Side-chain edits in a minibinder against RNA exonuclease 4 from Agaricales

The site on this RNA exonuclease 4 posed a problem of mixed chemistry. Aromatic and aliphatic side chains lay among charged residues and loops with exposed backbone, so a binder had to cover nonpolar surface while satisfying the polar groups around it. All structures and effects reported here came from a structural model and, however plausible, remain unverified predictions.

Target sequence: MAPSIDSFLAISCTNVGVGPGGTTHLLARIAIVDYRGNTVLDKYVAPTATVTDYRTLTTGITAAHLSSPEAWSFAAIQNYCSNFFRGKILVGHSLWNDLAVLGLPHPAVDTRDVALYQPFRNALRSPHQAIGLQTLAWQLMSRRCQEGQIHPVENARAALDLYRSDAAAWEASIANECFS

Starting binder sequence: MSYRISPEEFKEEVSRLVEVAKNPGASAEELDNALTGLIEALYFSKSRKAAKEALKVLEALVDVVKNEEFKQILRRAAKFLEGYYAEYLKRRRR

Here is the predicted structure of the unmutated complex.
Amino acid sequence: MAPSIDSFLAISCTNVGVGPGGTTHLLARIAIVDYRGNTVLDKYVAPTATVTDYRTLTTGITAAHLSSPEAWSFAAIQNYCSNFFRGKILVGHSLWNDLAVLGLPHPAVDTRDVALYQPFRNALRSPHQAIGLQTLAWQLMSRRCQEGQIHPVENARAALDLYRSDAAAWEASIANECFS
Amino acid sequence: MSYRISPEEFKEEVSRLVEVAKNPGASAEELDNALTGLIEALYFSKSRKAAKEALKVLEALVDVVKNEEFKQILRRAAKFLEGYYAEYLKRRRR
Repeated sequence: MAPSIDSFLAISCTNVGVGPGGTTHLLARIAIVDYRGNTVLDKYVAPTATVTDYRTLTTGITAAHLSSPEAWSFAAIQNYCSNFFRGKILVGHSLWNDLAVLGLPHPAVDTRDVALYQPFRNALRSPHQAIGLQTLAWQLMSRRCQEGQIHPVENARAALDLYRSDAAAWEASIANECFS
Repeated sequence: MSYRISPEEFKEEVSRLVEVAKNPGASAEELDNALTGLIEALYFSKSRKAAKEALKVLEALVDVVKNEEFKQILRRAAKFLEGYYAEYLKRRRR
């Protein structure tokens, strides 16, 4: 039986850099959209460590965004997502990165990671390599995203549209899979 | 149709991760790519044994690697795998 459309959320996290050299990822913005692409959440996240690289040229994120009264604490974001993700199927690209910076578990059977969907890799003749979201969206859907700065609502919607472009076959393939 | 990779291909991804994690010249991006490769290999292995091995390798690397940034990245990956495969890591044998 195919999952209800109310069960799906697409997510995308945007990170800033912490630690020496700014290379450690810290969650700074998260977007969540529903199955129809409507924005459920788009929030900046107040940092829990000193930011050493806002990565502004790619993220568009500044210190003002993260210190704004509109930014949520990390604890509030984590609690909201923990409750909201319960029982949901998460759609995204390279979801392990997003779940890691959120610090949240989510079961594999309830994910649809477009980076892990083998038919997309085969279609682009890259059966053994990760393909970025921008490339997937352009080559499979003729859709541009990530032009200039990262927009997490855009990213979540692109991943959702990729999933929906082959959803019936994807769900059928999951019904036949098991870990041995 | 199910896609699977071989145990040998899985071991190659584990070896690549270990090499990158222990390489003092490697970047965080190279570590993220190696972790992505491991997570993908695990997904396509369809193997509970591979899931248990991957978690053990990540935990061992956290203990061994001196670069604090790499330690945090590896800890996050281990926590992800614990949640992602929790039912598979617990269910088949007690």

Every edit was made in the 94-residue binder. Each variant was built from and compared with the reference, the best design up to that point, beginning with the starting sequence.

Variant 1 combined S2E, L42R and R92K, and the predicted effect was strongly negative. No reliable binding pose emerged. None of the original residues had touched the target steadily, so lost contacts did not explain the result. Placing a charge at position 42 may have disturbed the packing of binder helix 2.

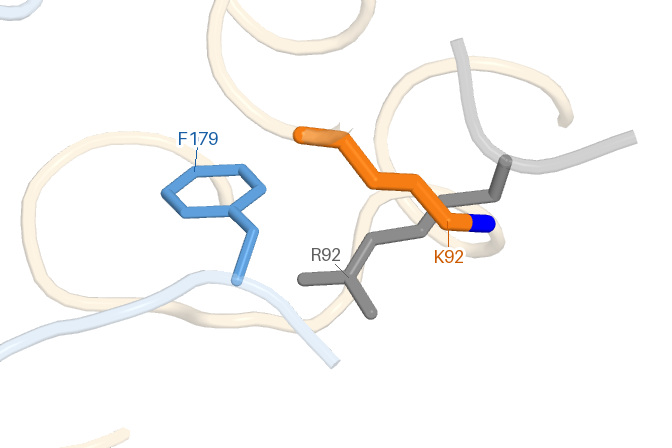
R92K near target Phe179, with the old side chain in gray, the new one in orange and target residues in blue. Dashes in these pictures mark polar contacts in a single prediction; a bond that most other predictions lack is treated as absent in the text.

With A28S, I39V and Y84Q, variant 2 had a stronger modelled interaction and became the reference. In binder helix 2, Ala28 had rested against target Thr23, whereas serine could hydrogen-bond to target Thr24. Valine at 39 kept the packing on target Trp96. In helix 4, glutamine at 84 gave up the tyrosine's contacts with target Pro107 and Thr111, retained the backbone pairing with Ala108 and hydrogen-bonded to the His106 backbone. The new polar contacts plausibly helped, but no edit could be credited individually.

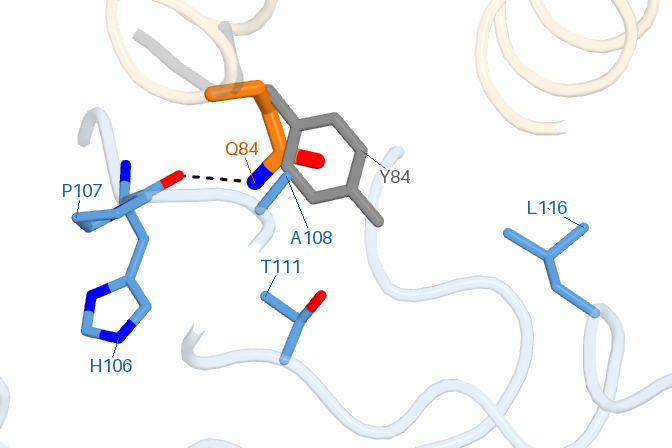
Y84Q beside target His106, Pro107, Ala108 and Thr111.

Variant 3 carried I73S, R76F and Y88R, which were predicted to be highly deleterious, leaving no credible pose. Binder Ile73 had only grazed target Thr24, and binder Arg76 had brushed target His25, Ala100 and Val101. Binder Tyr88 had lain against target Val109 and Phe179, a nonpolar patch that arginine would probably suit less well.

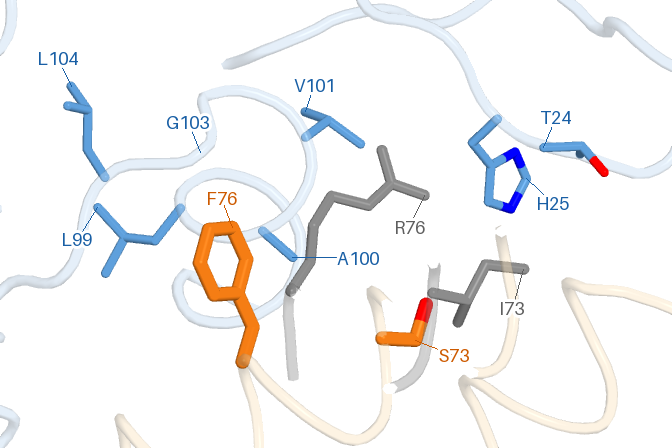
R76F and I73S near target Thr24, His25, Ala100 and Val101.

The edit S27D in variant 4 was predicted to be beneficial and was carried forward. In the loop before binder helix 2, serine had scarcely reached target Thr23, while aspartate packed against it. This closer fit may have outweighed the accompanying loss of contact between binder Ala77 and target Trp96.

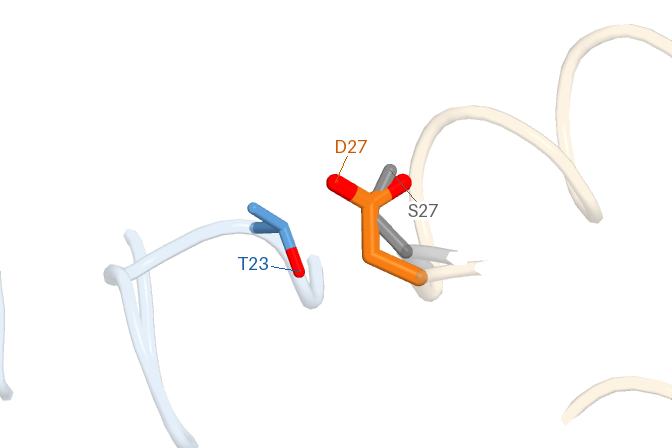
S27D beside target Thr23.

Variant 5 introduced Y3A, S47T and R48H, and the modelled interaction became much weaker. The binder could not be placed with confidence. Its Tyr3 had leaned on target Gln118 and His128, which alanine was probably too short to reach. Binder Arg48 had packed on target Phe179 and Ser180 and paired with the Ser180 backbone, while binder Ser47 had only skimmed those residues. Disruption of either region could have contributed.

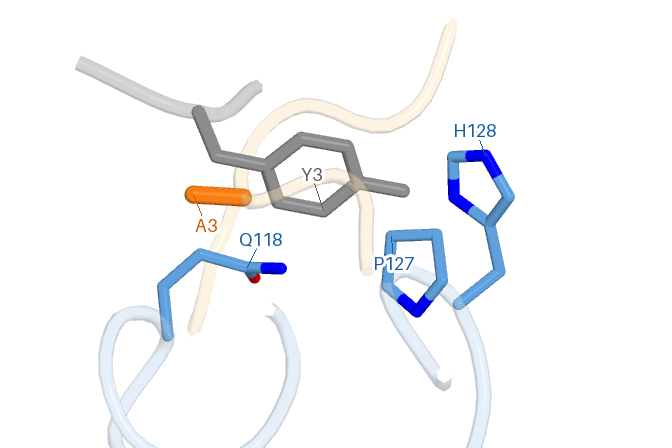
Y3A near target Gln118, Pro127 and His128.

For Y3T, D27E and F44S in variant 6, the predicted effect was sharply negative. No dependable pose remained. Small polar side chains replaced the binder rings that had covered target Gln118 and His128 (Tyr3) and target Leu116 and Arg121 (Phe44). That loss of surface seemed a likelier cause than lengthening the acidic residue beside target Thr23.

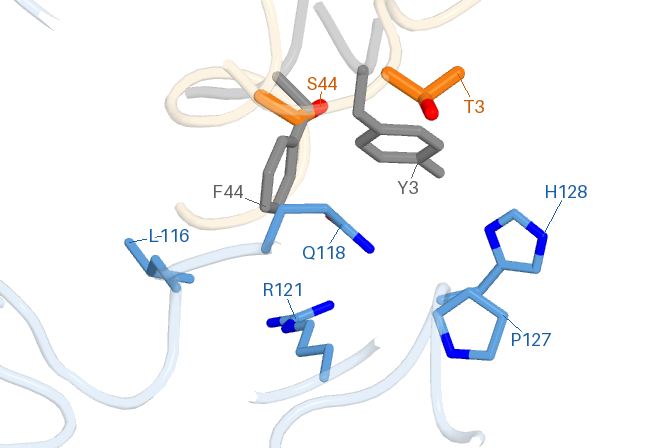
Y3T and F44S near target Leu116, Gln118, Arg121 and His128.

Variant 7 contained D27N, which was predicted to be neutral and was not retained. Asparagine sat against target Thr23 as aspartate had, suggesting that size and shape mattered more here than negative charge.

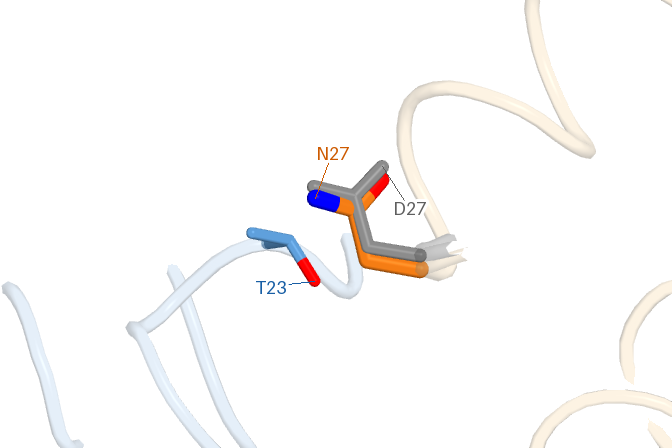
D27N beside target Thr23.

The edits D32N, K79I and Y88W gave variant 8 a positive predicted effect, making it the reference. Binder Asp32 had made only glancing contact with target His25 and Trp96, whereas asparagine, able to donate as well as accept, hydrogen-bonded to target Asn97. Isoleucine at 79 lost the lysine's bond to the target Gly103 backbone but kept a nonpolar contact with Pro105. Tryptophan at 88 offered a larger ring to target Phe179. Elsewhere, binder Arg76 gained a hydrogen bond to the target Ala100 backbone, and binder Ala77 returned to target Trp96. The benefit could not be divided among the edits.

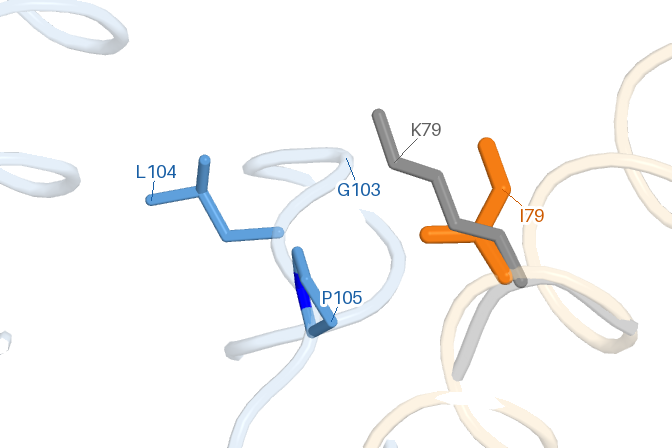
K79I beside target Gly103, Leu104 and Pro105.

In variant 9, T36D left the modelled interaction essentially unchanged, and the reference stood. Aspartate preserved the threonine's hydrogen bond to target Trp96 but not its packing. Binder Tyr3 also lost a hydrogen bond to target His128, and binder Ala77 slipped off target Trp96. These losses apparently cost little.

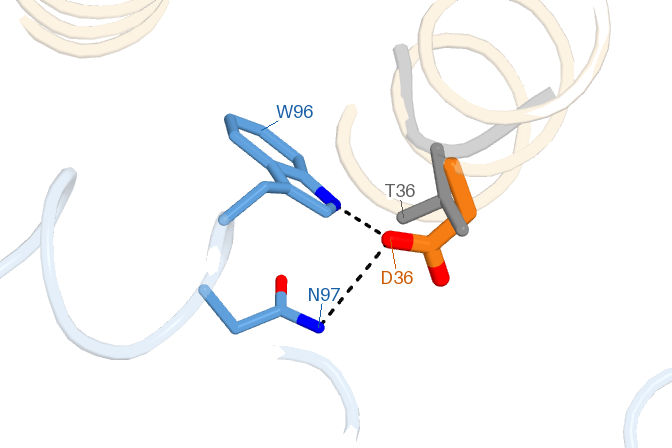
T36D beside target Trp96 and Asn97.

Variant 10 combined E40Q, R76K and Y85R and was predicted to be severely deleterious. It yielded no trustworthy pose. Binder Glu40 had touched target Leu116 and formed a salt bridge with Arg121, which neutral glutamine could not reproduce. Binder Arg76 had bonded to the backbone of target Ala100 and Val101, an arrangement probably harder for lysine's smaller head group. Binder Tyr85 had covered nonpolar target Ala108. Any of these changes might have been responsible.

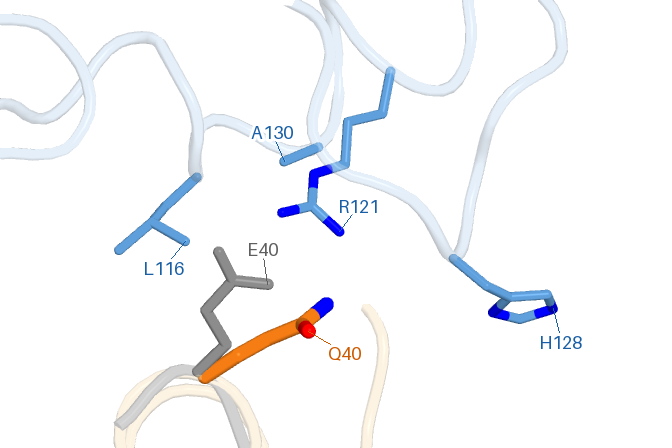
E40Q near target Leu116, Arg121 and His128.

With E29D, Y43W and K46S in variant 11, the modelled interaction weakened greatly. The binder adopted a different pose. Its Tyr43 had packed on target Leu116, but tryptophan instead met target Trp96, Leu99, His106, Ala108 and Thr111. The shorter residue at 29 lost a faint contact with target Thr23, and that at 46 lost its packing on target Phe179. The bulkier ring may have forced the rearrangement, and its broad new contacts did not compensate.

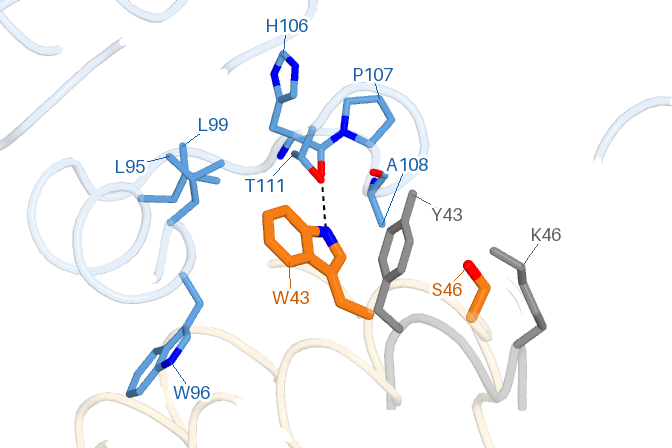
Y43W among target Trp96, Leu99, His106, Ala108 and Thr111.

Variant 12 carried F44L, and the predicted effect was strongly negative. Phenylalanine in binder helix 2 had spanned target Leu116 and Arg121, but leucine reached only Leu116. The pose shifted: binder Phe80 gained contacts with target Ala100, Leu104 and Pro105, while binder Asp27 and Ser28 lost their hold on target Thr23. Because the edit stood alone, it suggested that a flat aromatic face against the arginine helped position the whole binder.

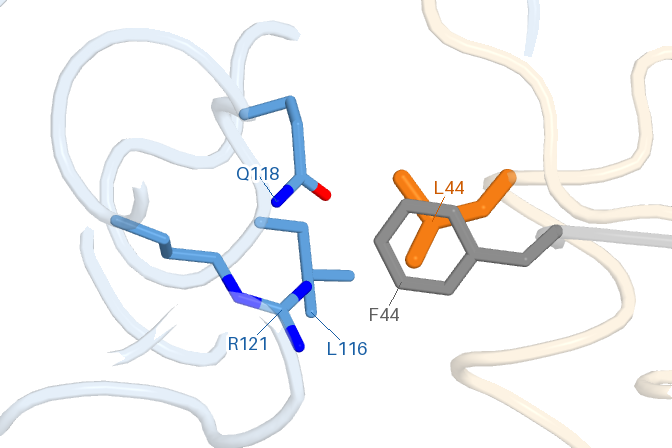
F44L beside target Leu116, Gln118 and Arg121.

The set F44S, K46Y and E69R in variant 13 was predicted to be very deleterious. The model found no convincing pose. Serine again removed the ring beside target Leu116 and Arg121, which may have been enough. However, binder Lys46 had also packed on target Phe179, and binder Glu69 had hydrogen-bonded to target Thr24, so the cause was not isolated.

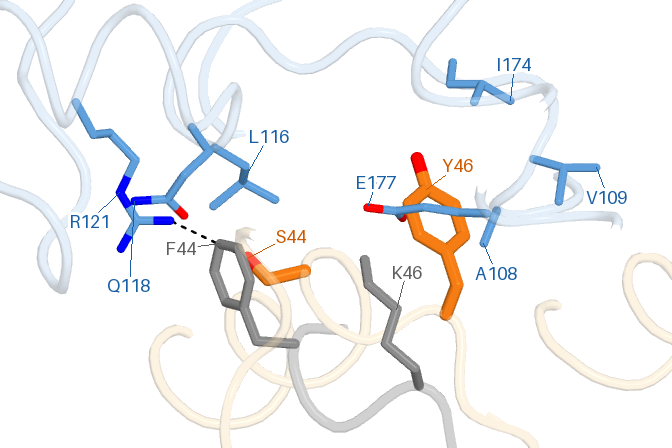
K46Y and F44S near target Leu116, Arg121 and Glu177.

Variant 14 introduced Y3H, D27N and N32E, and the modelled interaction became weaker. Histidine at 3 still packed on target Gln118 and His128 but lacked the tyrosine's hydrogen bond to His128. Glutamate at 32 lay against target His25 instead of bonding to Asn97. Binder Asn27 hardly met target Thr23, and binder Ser28 lost its backbone bond to that residue. Since D27N had been neutral alone, and the His128 bond had vanished harmlessly in variant 9, N32E was a reasonable but unproven suspect.

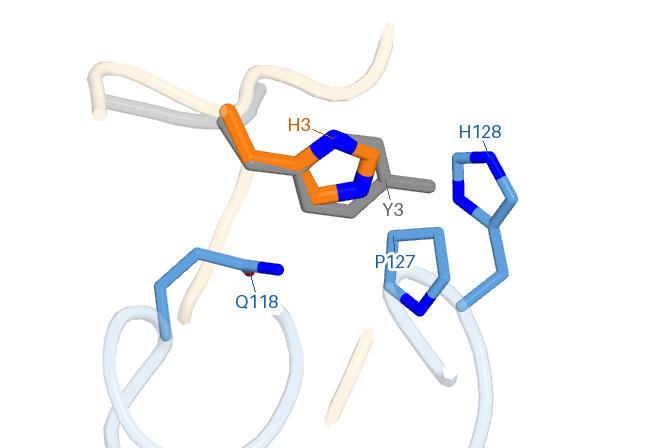
Y3H beside target Gln118, Pro127 and His128.

Together, E29Q, R48K and Q84F in variant 15 were predicted to be neutral and were not adopted. Binder position 29 remained marginal near target Thr23, and lysine at 48 lost the arginine's contact with target Ser180. Phenylalanine at 84 kept the backbone pairing with target Ala108, trading hydrogen bonds to His106 for packing on Thr111. Binder Tyr85 also left target Ala108. Position 84 thus appeared to tolerate a ring or an amide, although opposing effects could have cancelled.

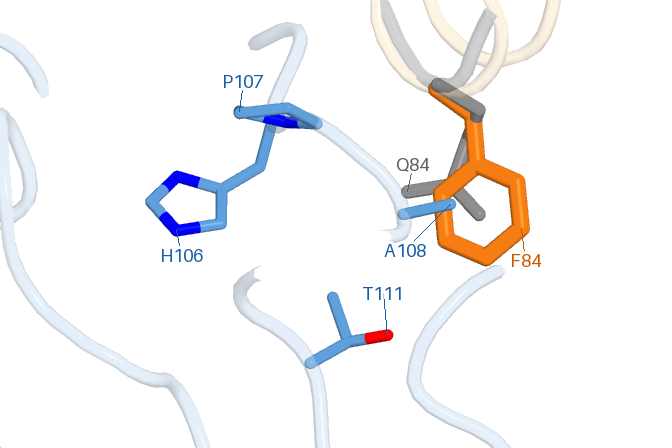
Q84F beside target His106, Pro107, Ala108 and Thr111.

The best design overall was variant 8, carrying S27D, A28S, D32N, I39V, K79I, Y84Q and Y88W. Its modelled interaction was far stronger than that of the starting binder, and its interface was predicted with confidence.

Final binder sequence: MSYRISPEEFKEEVSRLVEVAKNPGADSEELNNALTGLVEALYFSKSRKAAKEALKVLEALVDVVKNEEFKQILRRAAIFLEGQYAEWLKRRRR

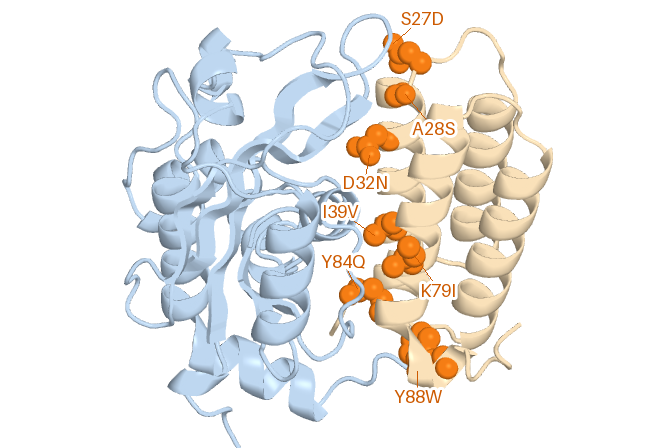
The final complex, with the target in pale blue, the binder in pale orange and side chains that differ from the start as orange spheres.

The predictions favored a binder that surrounded target Trp96 with nonpolar side chains (binder Leu35, Val39, Ala77 and Phe80) and offered it a hydrogen-bonding partner, Thr or Asp, at 36. The clearest preference was for binder Phe44 against target Leu116 and Arg121, flanked by binder Glu40 and Tyr43. Near target Thr23, Asp or Asn served at binder position 27.

Support from grouped edits was less specific. It favored binder Ser28 and Asn32 for hydrogen bonds to target Thr24 and Asn97, and binder Arg76 and Gln84 for exposed target backbone. It also favored Ile at 79 against target Pro105, and rings at 3 and 88 against target His128 and Phe179. The predictions argued most directly against replacing binder Phe44 with a smaller, nonaromatic residue. More tentatively, they disfavored shrinking Tyr3, enlarging Tyr43, neutralizing Glu40, replacing Arg76, or putting arginine at binder positions 42, 85 and 88.